Mutating a minibinder against PtsN

The target was PtsN, the PTS IIA-like nitrogen regulatory protein of Gammaproteobacteria.

Target sequence: MNLLSCLNPERTLVCAQVSSKKRAFEILSETLSSSCQSLSEQQVLDSLFNRERLGSTALGKGIAIPHGRCNGCDKAVCAILMLEEGVDYDAPDKQPVDILFAVLVPEKAHDEHLKTLSSIANLLKSDSFCRQLRNAYNNQALYDIVVAGLKKTEQVE

Starting binder sequence: NKGKEILKFFGYSEEEFKNINFSPYTLALAIFIFFGIEDEEEKEELYEKIKKMTAEEALKYLQ

Backbone model:
Amino acid sequence: MNLLSCLNPERTLVCAQVSSKKRAFEILSETLSSSCQSLSEQQVLDSLFNRERLGSTALGKGIAIPHGRCNGCDKAVCAILMLEEGVDYDAPDKQPVDILFAVLVPEKAHDEHLKTLSSIANLLKSDSFCRQLRNAYNNQALYDIVVAGLKKTEQVE
Amino acid sequence: NKGKEILKFFGYSEEEFKNINFSPYTLALAIFIFFGIEDEEEKEELYEKIKKMTAEEALKYLQ
């Protein structure tokens, strides 16, 4: 699966004035639900929160991959939220999170679920890529960086 | 235990995971990335083993 297909410019956001994990999830839920006419913001928020309650989706180094499975979703949808200041996220390294790469997948699309999350985790292992994300000063710049990073990963053999 | 950490990250219980028929490639990809397996020969060897396993067998292998 091509991760570019789950993203668009409207779901890559640079945000100021986000002071909590809950507020970040609210923004992500609004963003993700805008692409699925059969899903409300609340349904998406519930899905993300239900997964988060099992344990933090933070990977460390300021990075989290909030995610959920949802019945109203017919394909994987992604959103990226780049925070100007990190928020407390119960990360394993106790660092605040400022990069959130969120994923929503259909509840029974198990292969798509594993593949999408694994690919995102692999992309975010690159310190140089994450540094570029942190230097994006608006939504379009953030989207362009992500597109370039995804193409580099797919074209480097 | 890394196998349990992977299940928790993806949001699957062990019982749920055992009843899902993941493709061998997808399961191997998740293992490579979350276990930090980067050597291509090691990836090929692990993938060949996983192709012969059920999800339950792969879970036991990881524990």

All structures and effects on binding were predicted by computer, and none was measured.

1. The first round put serine in place of the binder's Gly11, arginine in place of Glu16, valine in place of Ile20 and lysine in place of Leu27. Target Arg69 had formed a hydrogen bond with the Gly11 backbone and a salt bridge with Glu16, while Ile20 lay against target His110 and Leu27 grazed target Leu114. The model suggested that these mutations left affinity far lower than before. No reliable complex emerged, perhaps partly because Arg16 would face another positive charge. The starting design remained the baseline.

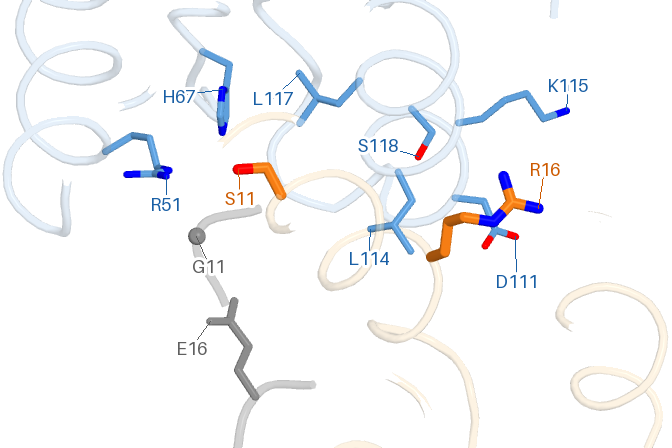
Serine in place of Gly11 and arginine in place of Glu16, overlaid on the earlier pose, with old side chains gray, new ones orange and target residues, including Arg51, His67 and Leu114, blue. These views use one predicted model apiece and draw its polar contacts as dashes; the description keeps to bonds found in a majority of the models.

2. Asparagine went in place of Tyr12, a loop residue that had packed against target Arg69, His110, His113 and Leu114 and hydrogen-bonded to His110. The mutation was predicted to destabilize the complex greatly and was dropped. The binder could no longer be placed with confidence. Asparagine can form hydrogen bonds, but probably lacked the reach and broad ring needed to span these four residues.

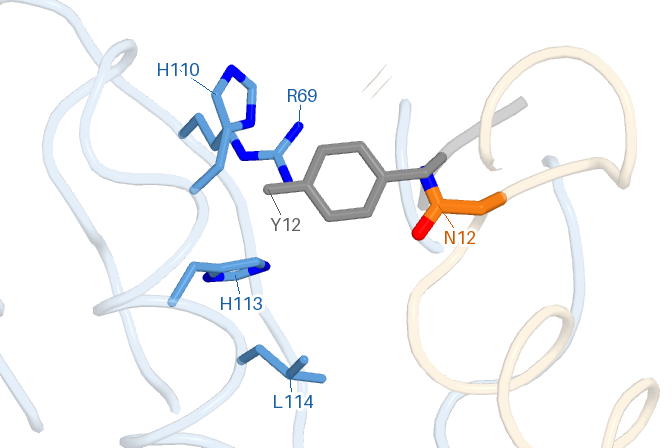
Asparagine in place of Tyr12, with target Arg69, His110, His113 and Leu114.

3. This round combined glutamate in place of Tyr12, arginine in place of Glu16, glycine in place of Phe22 and alanine in place of Gly36. The first two had both contacted target Arg69, Phe22 had rested on target His110 and Leu114, and Gly36 had brushed target Lys125. Predicted outcome: a large loss of affinity. The binding mode became uncertain, plausibly because two aromatic rings and a salt bridge were removed together. The baseline stood.

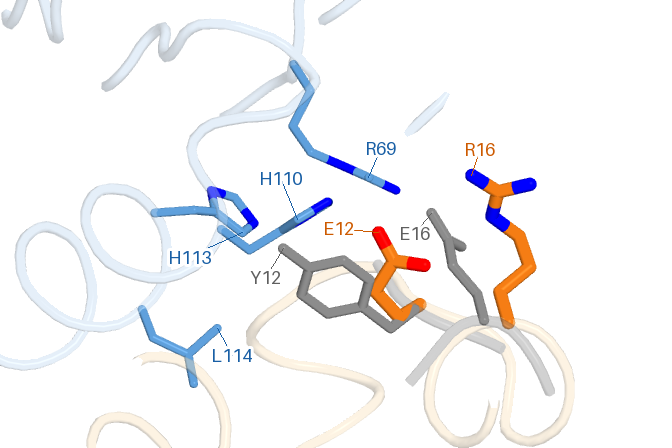
Glutamate in place of Tyr12 and arginine in place of Glu16, overlaid on the earlier pose beside target Arg69, His110 and His113.

4. Lysine went in place of Ser23, whose loop backbone had hydrogen-bonded to target Asp111, and valine in place of Ile33, which had touched target Ser118, Ala121 and Asn122 from helix 3. In the prediction, this binder outperformed the baseline and replaced it. Lys23 kept the hydrogen bond and added packing against Asp111, where its positive charge may have helped. Val33 gave up Ser118 but retained the other contacts and a backbone hydrogen bond to target Lys125. Neither mutation was tested alone.

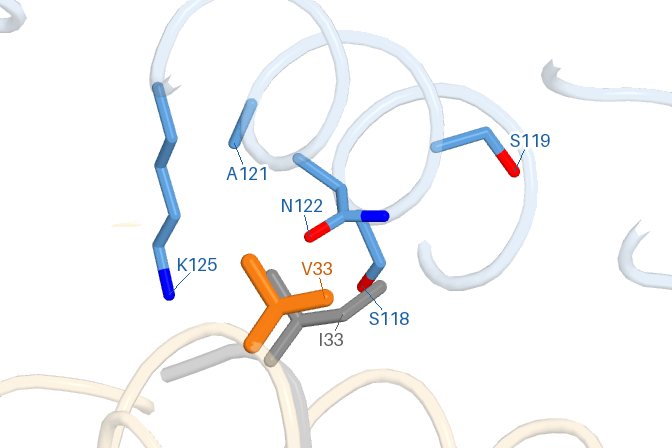
Valine in place of Ile33, with target Ser118, Ala121, Asn122 and Lys125.

5. The binder received threonine in place of Phe9, histidine in place of both Phe10 and Tyr25, and glutamine in place of Ala30. In helix 1, Phe9 had packed against target Leu59, Ile65, His67 and Leu117, and Phe10 against target His113, Leu114 and Leu117. Tyr25 had touched target Glu157, and Ala30 target Leu114. The model put affinity far lower than before, and the set was discarded. It found no dependable pose, probably because polar side chains suited this largely hydrophobic patch poorly.

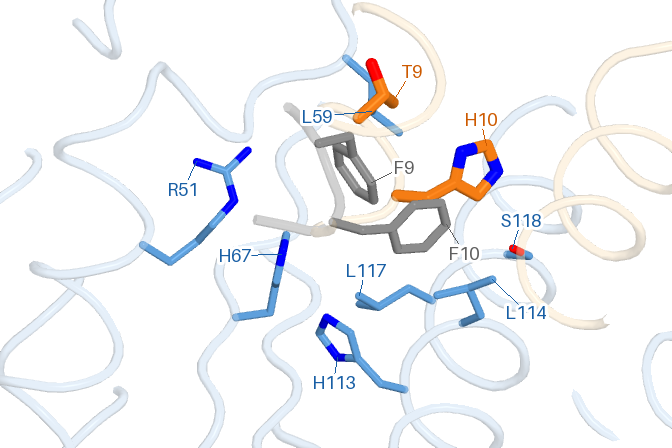
Threonine in place of Phe9 and histidine in place of Phe10, overlaid on the earlier pose near target Leu59, His67, His113 and Leu117.

6. Lysine went in place of Tyr12, which had lain between target Arg69 and His110, and glycine in place of Lys23, the partner of target Asp111. The pair was predicted to destabilize the complex severely and was not kept. New contacts could not be assigned. Losing the ring, as in round 2, may have been enough, and a lysine near Arg69 could have added repulsion.

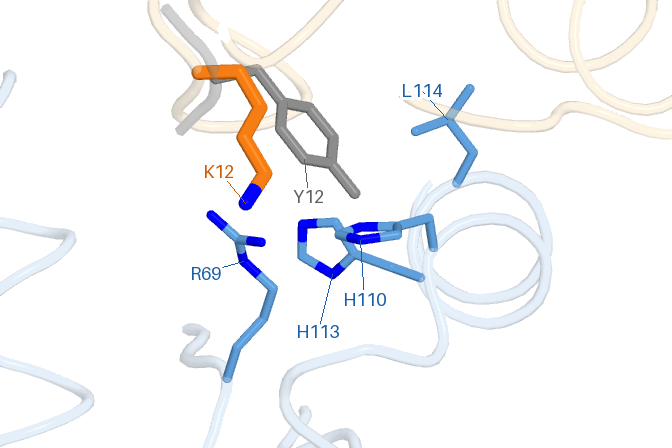
Lysine in place of Tyr12, overlaid on the earlier pose with target Arg69, His110, His113 and Leu114.

7. This round put threonine in place of Ile20 and proline in place of Lys23, loop residues that had touched target His110 and Asp111, respectively. Predicted outcome: loss of affinity, so the baseline stayed. Both new residues packed against the same partners, and binder Phe9 gained contact with target Thr57, but the backbone hydrogen bond to Asp111 disappeared. Proline has no amide hydrogen to donate, a likely cause, although Thr20 may have contributed.

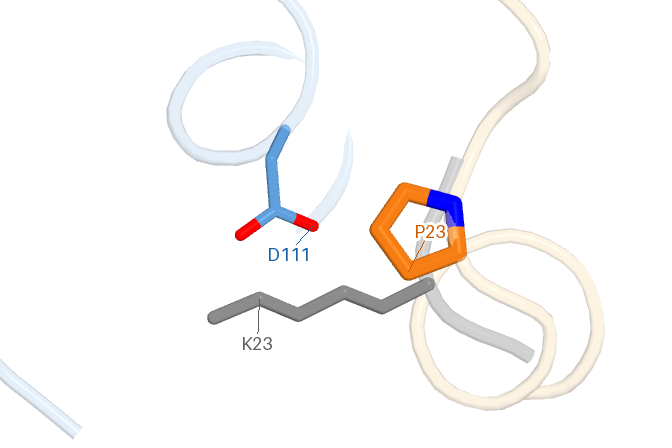
Proline in place of Lys23, with target Asp111.

8. Methionine went in place of Ala30, a helix 3 residue resting on target Leu114. The binder bearing it was predicted to outperform the baseline and was carried forward. Met30 touched the same leucine and gained no partner, so the contacts alone did not explain the improvement. Its longer, flexible nonpolar side chain may have filled the space more completely.

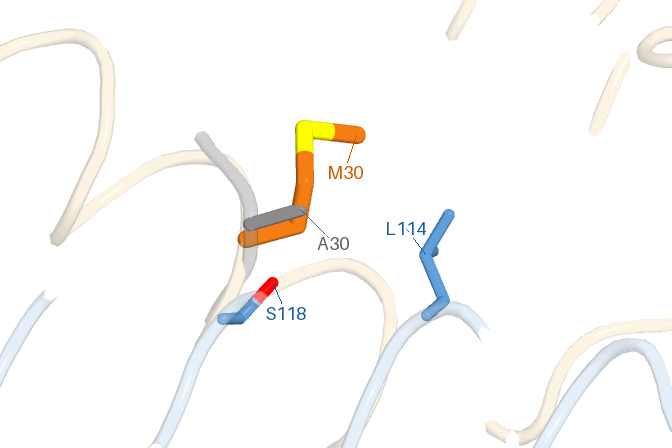
Methionine in place of Ala30, with target Leu114 and Ser118.

9. The mutations were leucine in place of Phe10, tyrosine in place of Glu16, tryptophan in place of Leu29 and histidine in place of Phe34. Phe10 had covered target His113, Leu114 and Leu117, and Glu16 had paired with target Arg69. Leu29 and Phe34 had shared target Ser118, with Phe34 also reaching target Ala121. The model suggested much lower affinity, and the baseline was retained. With no trustworthy pose, the loss of the acidic group could not be separated from possible packing defects at the other three sites.

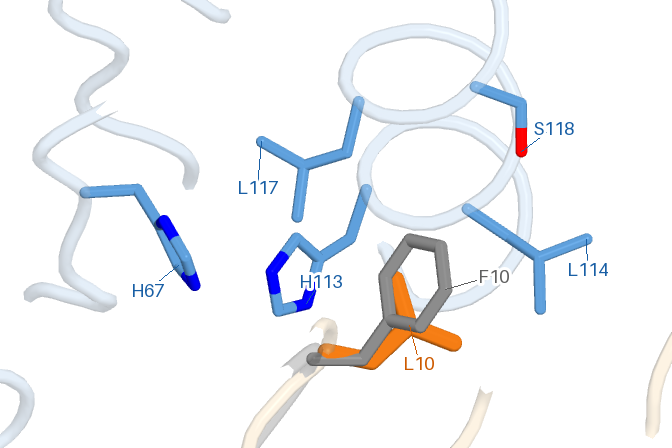
Leucine in place of Phe10, with target His113, Leu114 and Leu117.

10. Leucine went in place of Phe9, phenylalanine in place of Tyr12, methionine in place of Phe32 and valine in place of Phe34. Their respective target contacts had included the Leu59 patch, His110, the edge of Lys125, and Ala121. The computed outcome was a strongly destabilized complex, and the set was dropped. No clear binding mode remained although every replacement was hydrophobic, suggesting that ring shape or the Tyr12 hydroxyl mattered too.

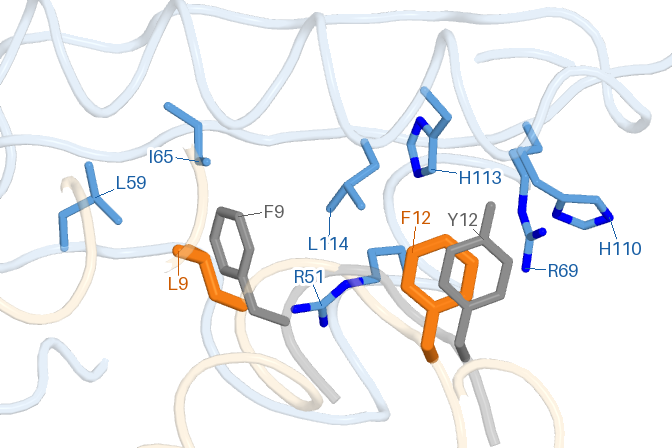
Leucine in place of Phe9 and phenylalanine in place of Tyr12, with target Leu59, Ile65, Arg69 and His110.

11. This round brought aspartate in place of Tyr12, histidine in place of Ile20, tyrosine in place of Val33 and tryptophan in place of Phe34. The first two had shared target His110, and the other two target Ala121. Predicted outcome: a large loss of affinity, leaving the baseline unchanged. The binder's position was unresolved. Removing Tyr12 could have accounted for this, so crowding by the larger rings at 33 and 34 remained only a possibility.

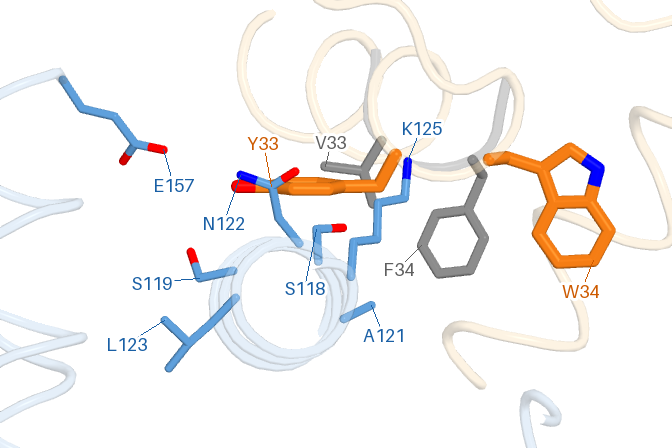
Tyrosine in place of Val33 and tryptophan in place of Phe34, overlaid on the earlier pose near target Ser118, Ala121, Asn122 and Lys125.

12. Glutamine went in place of Lys8, which had touched target Leu54 and made a backbone hydrogen bond to target Arg51. Threonine went in place of Phe10, which had made one to target His113 besides its ring contacts. This binder underperformed the baseline in the prediction and was set aside. Gln8 kept only the Arg51 bond, and Thr10 touched only target Leu117. Binder Gly11 and Phe34 lost their contacts, although Tyr12 gained a hydrogen bond to target His113 and Leu29 reached target Ser119. The smaller side chain at 10 may have let the binder shift.

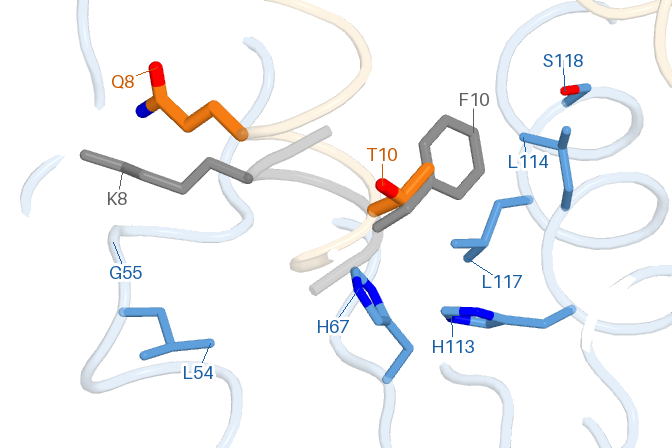
Threonine in place of Phe10 and glutamine in place of Lys8, with target Leu54, His113, Leu114 and Leu117.

13. The binder received aspartate in place of both Phe10 and Glu16, methionine in place of Phe22 and isoleucine in place of Thr26. Phe10, Phe22 and Thr26 had surrounded target Leu114, Thr26 had also hydrogen-bonded to target Asp111, and Glu16 had paired with target Arg69. Modelled affinity fell far below the baseline, and nothing was kept. No convincing complex formed. Burying a charge at 10 and removing the Thr26 hydroxyl were both plausible costs.

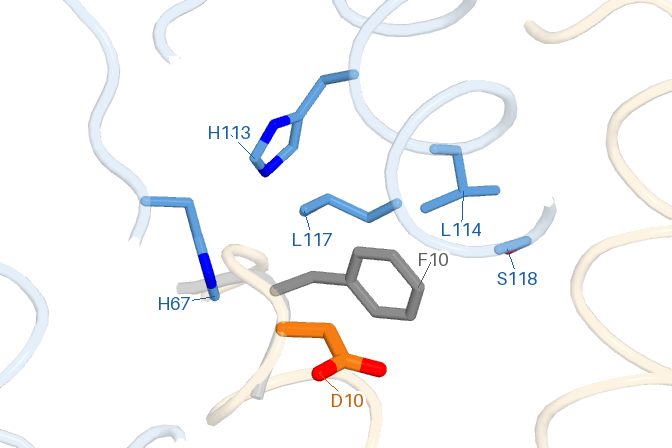
Aspartate in place of Phe10, overlaid on the earlier pose with target His113, Leu114 and Leu117.

14. Aspartate went in place of Phe22, whose ring had lain against target His110, Asp111 and Leu114. This single mutation was predicted to destabilize the complex greatly and was rejected. The model could not settle on a pose. Aspartate probably left Leu114 less covered while bringing a negative charge close to Asp111.

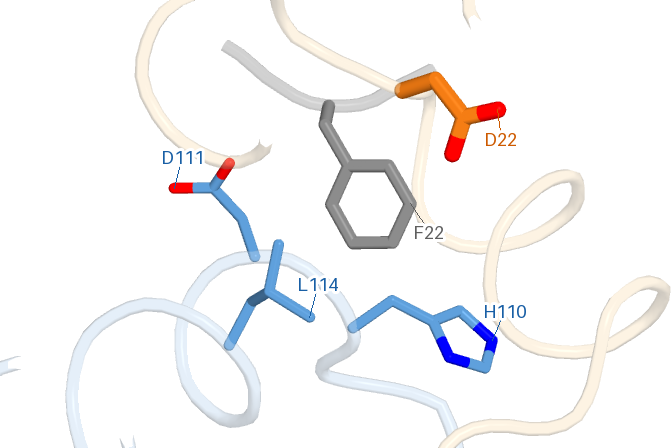
Aspartate in place of Phe22, overlaid on the earlier pose with target His110, Asp111 and Leu114.

15. Lysine went in place of Asn21, a loop residue without a persistent target contact. Predicted outcome: essentially no change in affinity. Lys21 found no steady partner either, probably because the position faced solvent. The baseline kept Asn21.

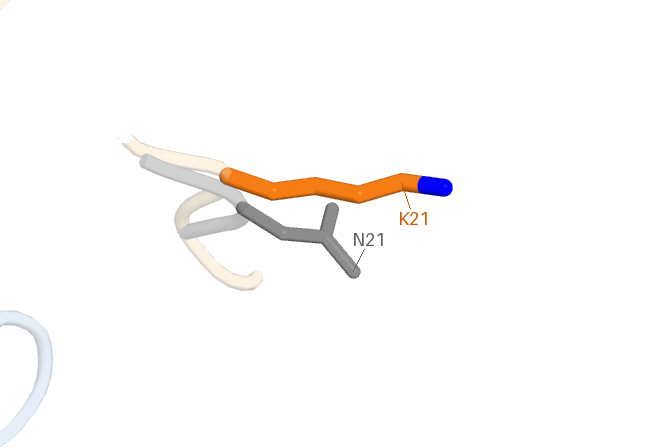
Lysine in place of Asn21, with no target residue near enough to draw.

16. This round put lysine in place of Asn21, Tyr25 and Glu41, and phenylalanine in place of Leu29. Leu29 had packed against target Ser118, Tyr25 had grazed target Lys115, and the other two had no lasting contact. The resulting binder was predicted to outperform the baseline, and all four mutations were carried forward. Phe29 covered target Ser118 and Ser119, Lys21 brushed target Asp111, and Lys25 and Lys41 had no regular partners. A broad ring lying over two small serines was a plausible source of the gain, but it was not tested alone.

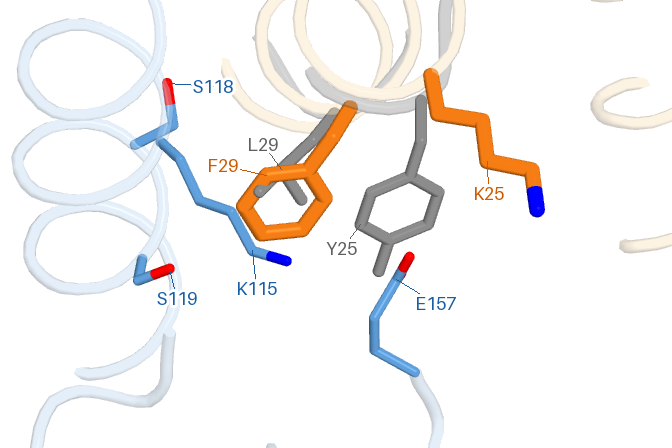
Phenylalanine in place of Leu29 and lysine in place of Tyr25, with target Lys115, Ser118, Ser119 and Glu157.

17. Serine in place of Lys23 and leucine in place of Phe29 restored two starting residues. Lys23 had held target Asp111, and Phe29 target Ser118 and Ser119. The model suggested that the pair left affinity far lower, so the baseline stood. Ser23 made no steady contact, binder Phe22 lost Asp111, and Leu29 lay against target Lys115 and Ser118. The loop appeared to have loosened. Ser23 had bonded to Asp111 in the starting design, so the cost may have depended on the other accumulated mutations.

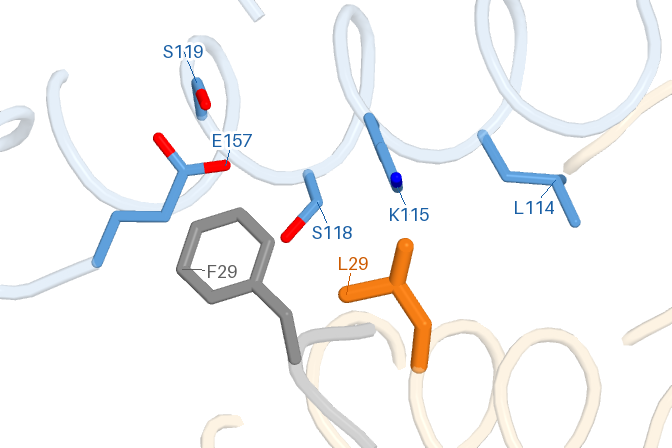
Leucine in place of Phe29, with target Lys115, Ser118 and Ser119.

18. Glutamine went in place of Lys8, tyrosine in place of both Phe10 and Phe32, and alanine in place of Leu27. Lys8 had contacted target Arg51 and Leu54, and Phe10 target His113, Leu114 and Leu117. Leu27 and Phe32 had only skimmed target Leu114 and Lys125, respectively. The set was predicted to destabilize the complex greatly and was dropped. The pose was too uncertain to interpret, but a buried hydroxyl at 10 or weaker support for helix 3 from Ala27 could have contributed.

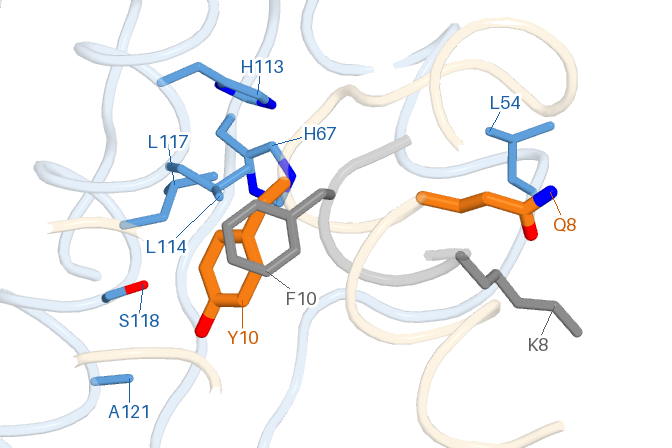
Tyrosine in place of Phe10 and glutamine in place of Lys8, overlaid on the earlier pose near target Leu54, His113, Leu114 and Leu117.

The best design came from round 16 and differed from the start by Lys21, Lys23, Lys25, Phe29, Met30, Val33 and Lys41. Its predicted binding was far better than the starting design's, and its interface was modelled with confidence.

Final binder sequence: NKGKEILKFFGYSEEEFKNIKFKPKTLAFMIFVFFGIEDEKEKEELYEKIKKMTAEEALKYLQ

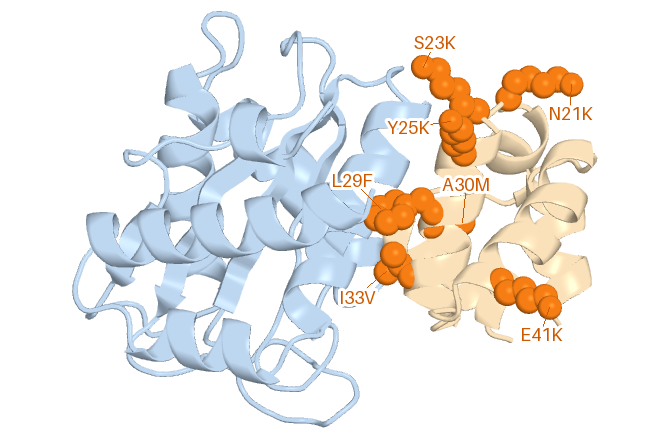
The whole final complex, with the target pale blue, the binder pale orange and side chains that differ from the start as orange spheres.

Against PtsN, the predictions favored a binder built around four aromatic residues: Phe9 on target Leu59, Ile65, His67 and Leu117; Phe10 on target His113, Leu114 and Leu117; Tyr12 among target Arg69, His110 and His113; and Phe22 on target His110, Asp111 and Leu114. Single mutations supported Tyr12 and Phe22, while the evidence for Phe9 and Phe10 came from combinations. Around these rings, the favored design paired acidic Glu16 with target Arg69 and offered target Asp111 hydrogen bonds from Thr26 and the Lys23 backbone.

Along binder helix 3, the predictions preferred the longer nonpolar methionine to alanine at 30, against target Leu114. Aromatic Phe29 over target Ser118 and Ser119 and compact Val33 beside target Ala121 were favored as parts of larger sets, with Phe34 retained alongside. The predictions argued most directly against small polar or charged replacements for the rings at 12 and 22. With less certainty, they also argued against replacing Phe9 or Phe10, reversing the charge at 16, or putting proline at 23.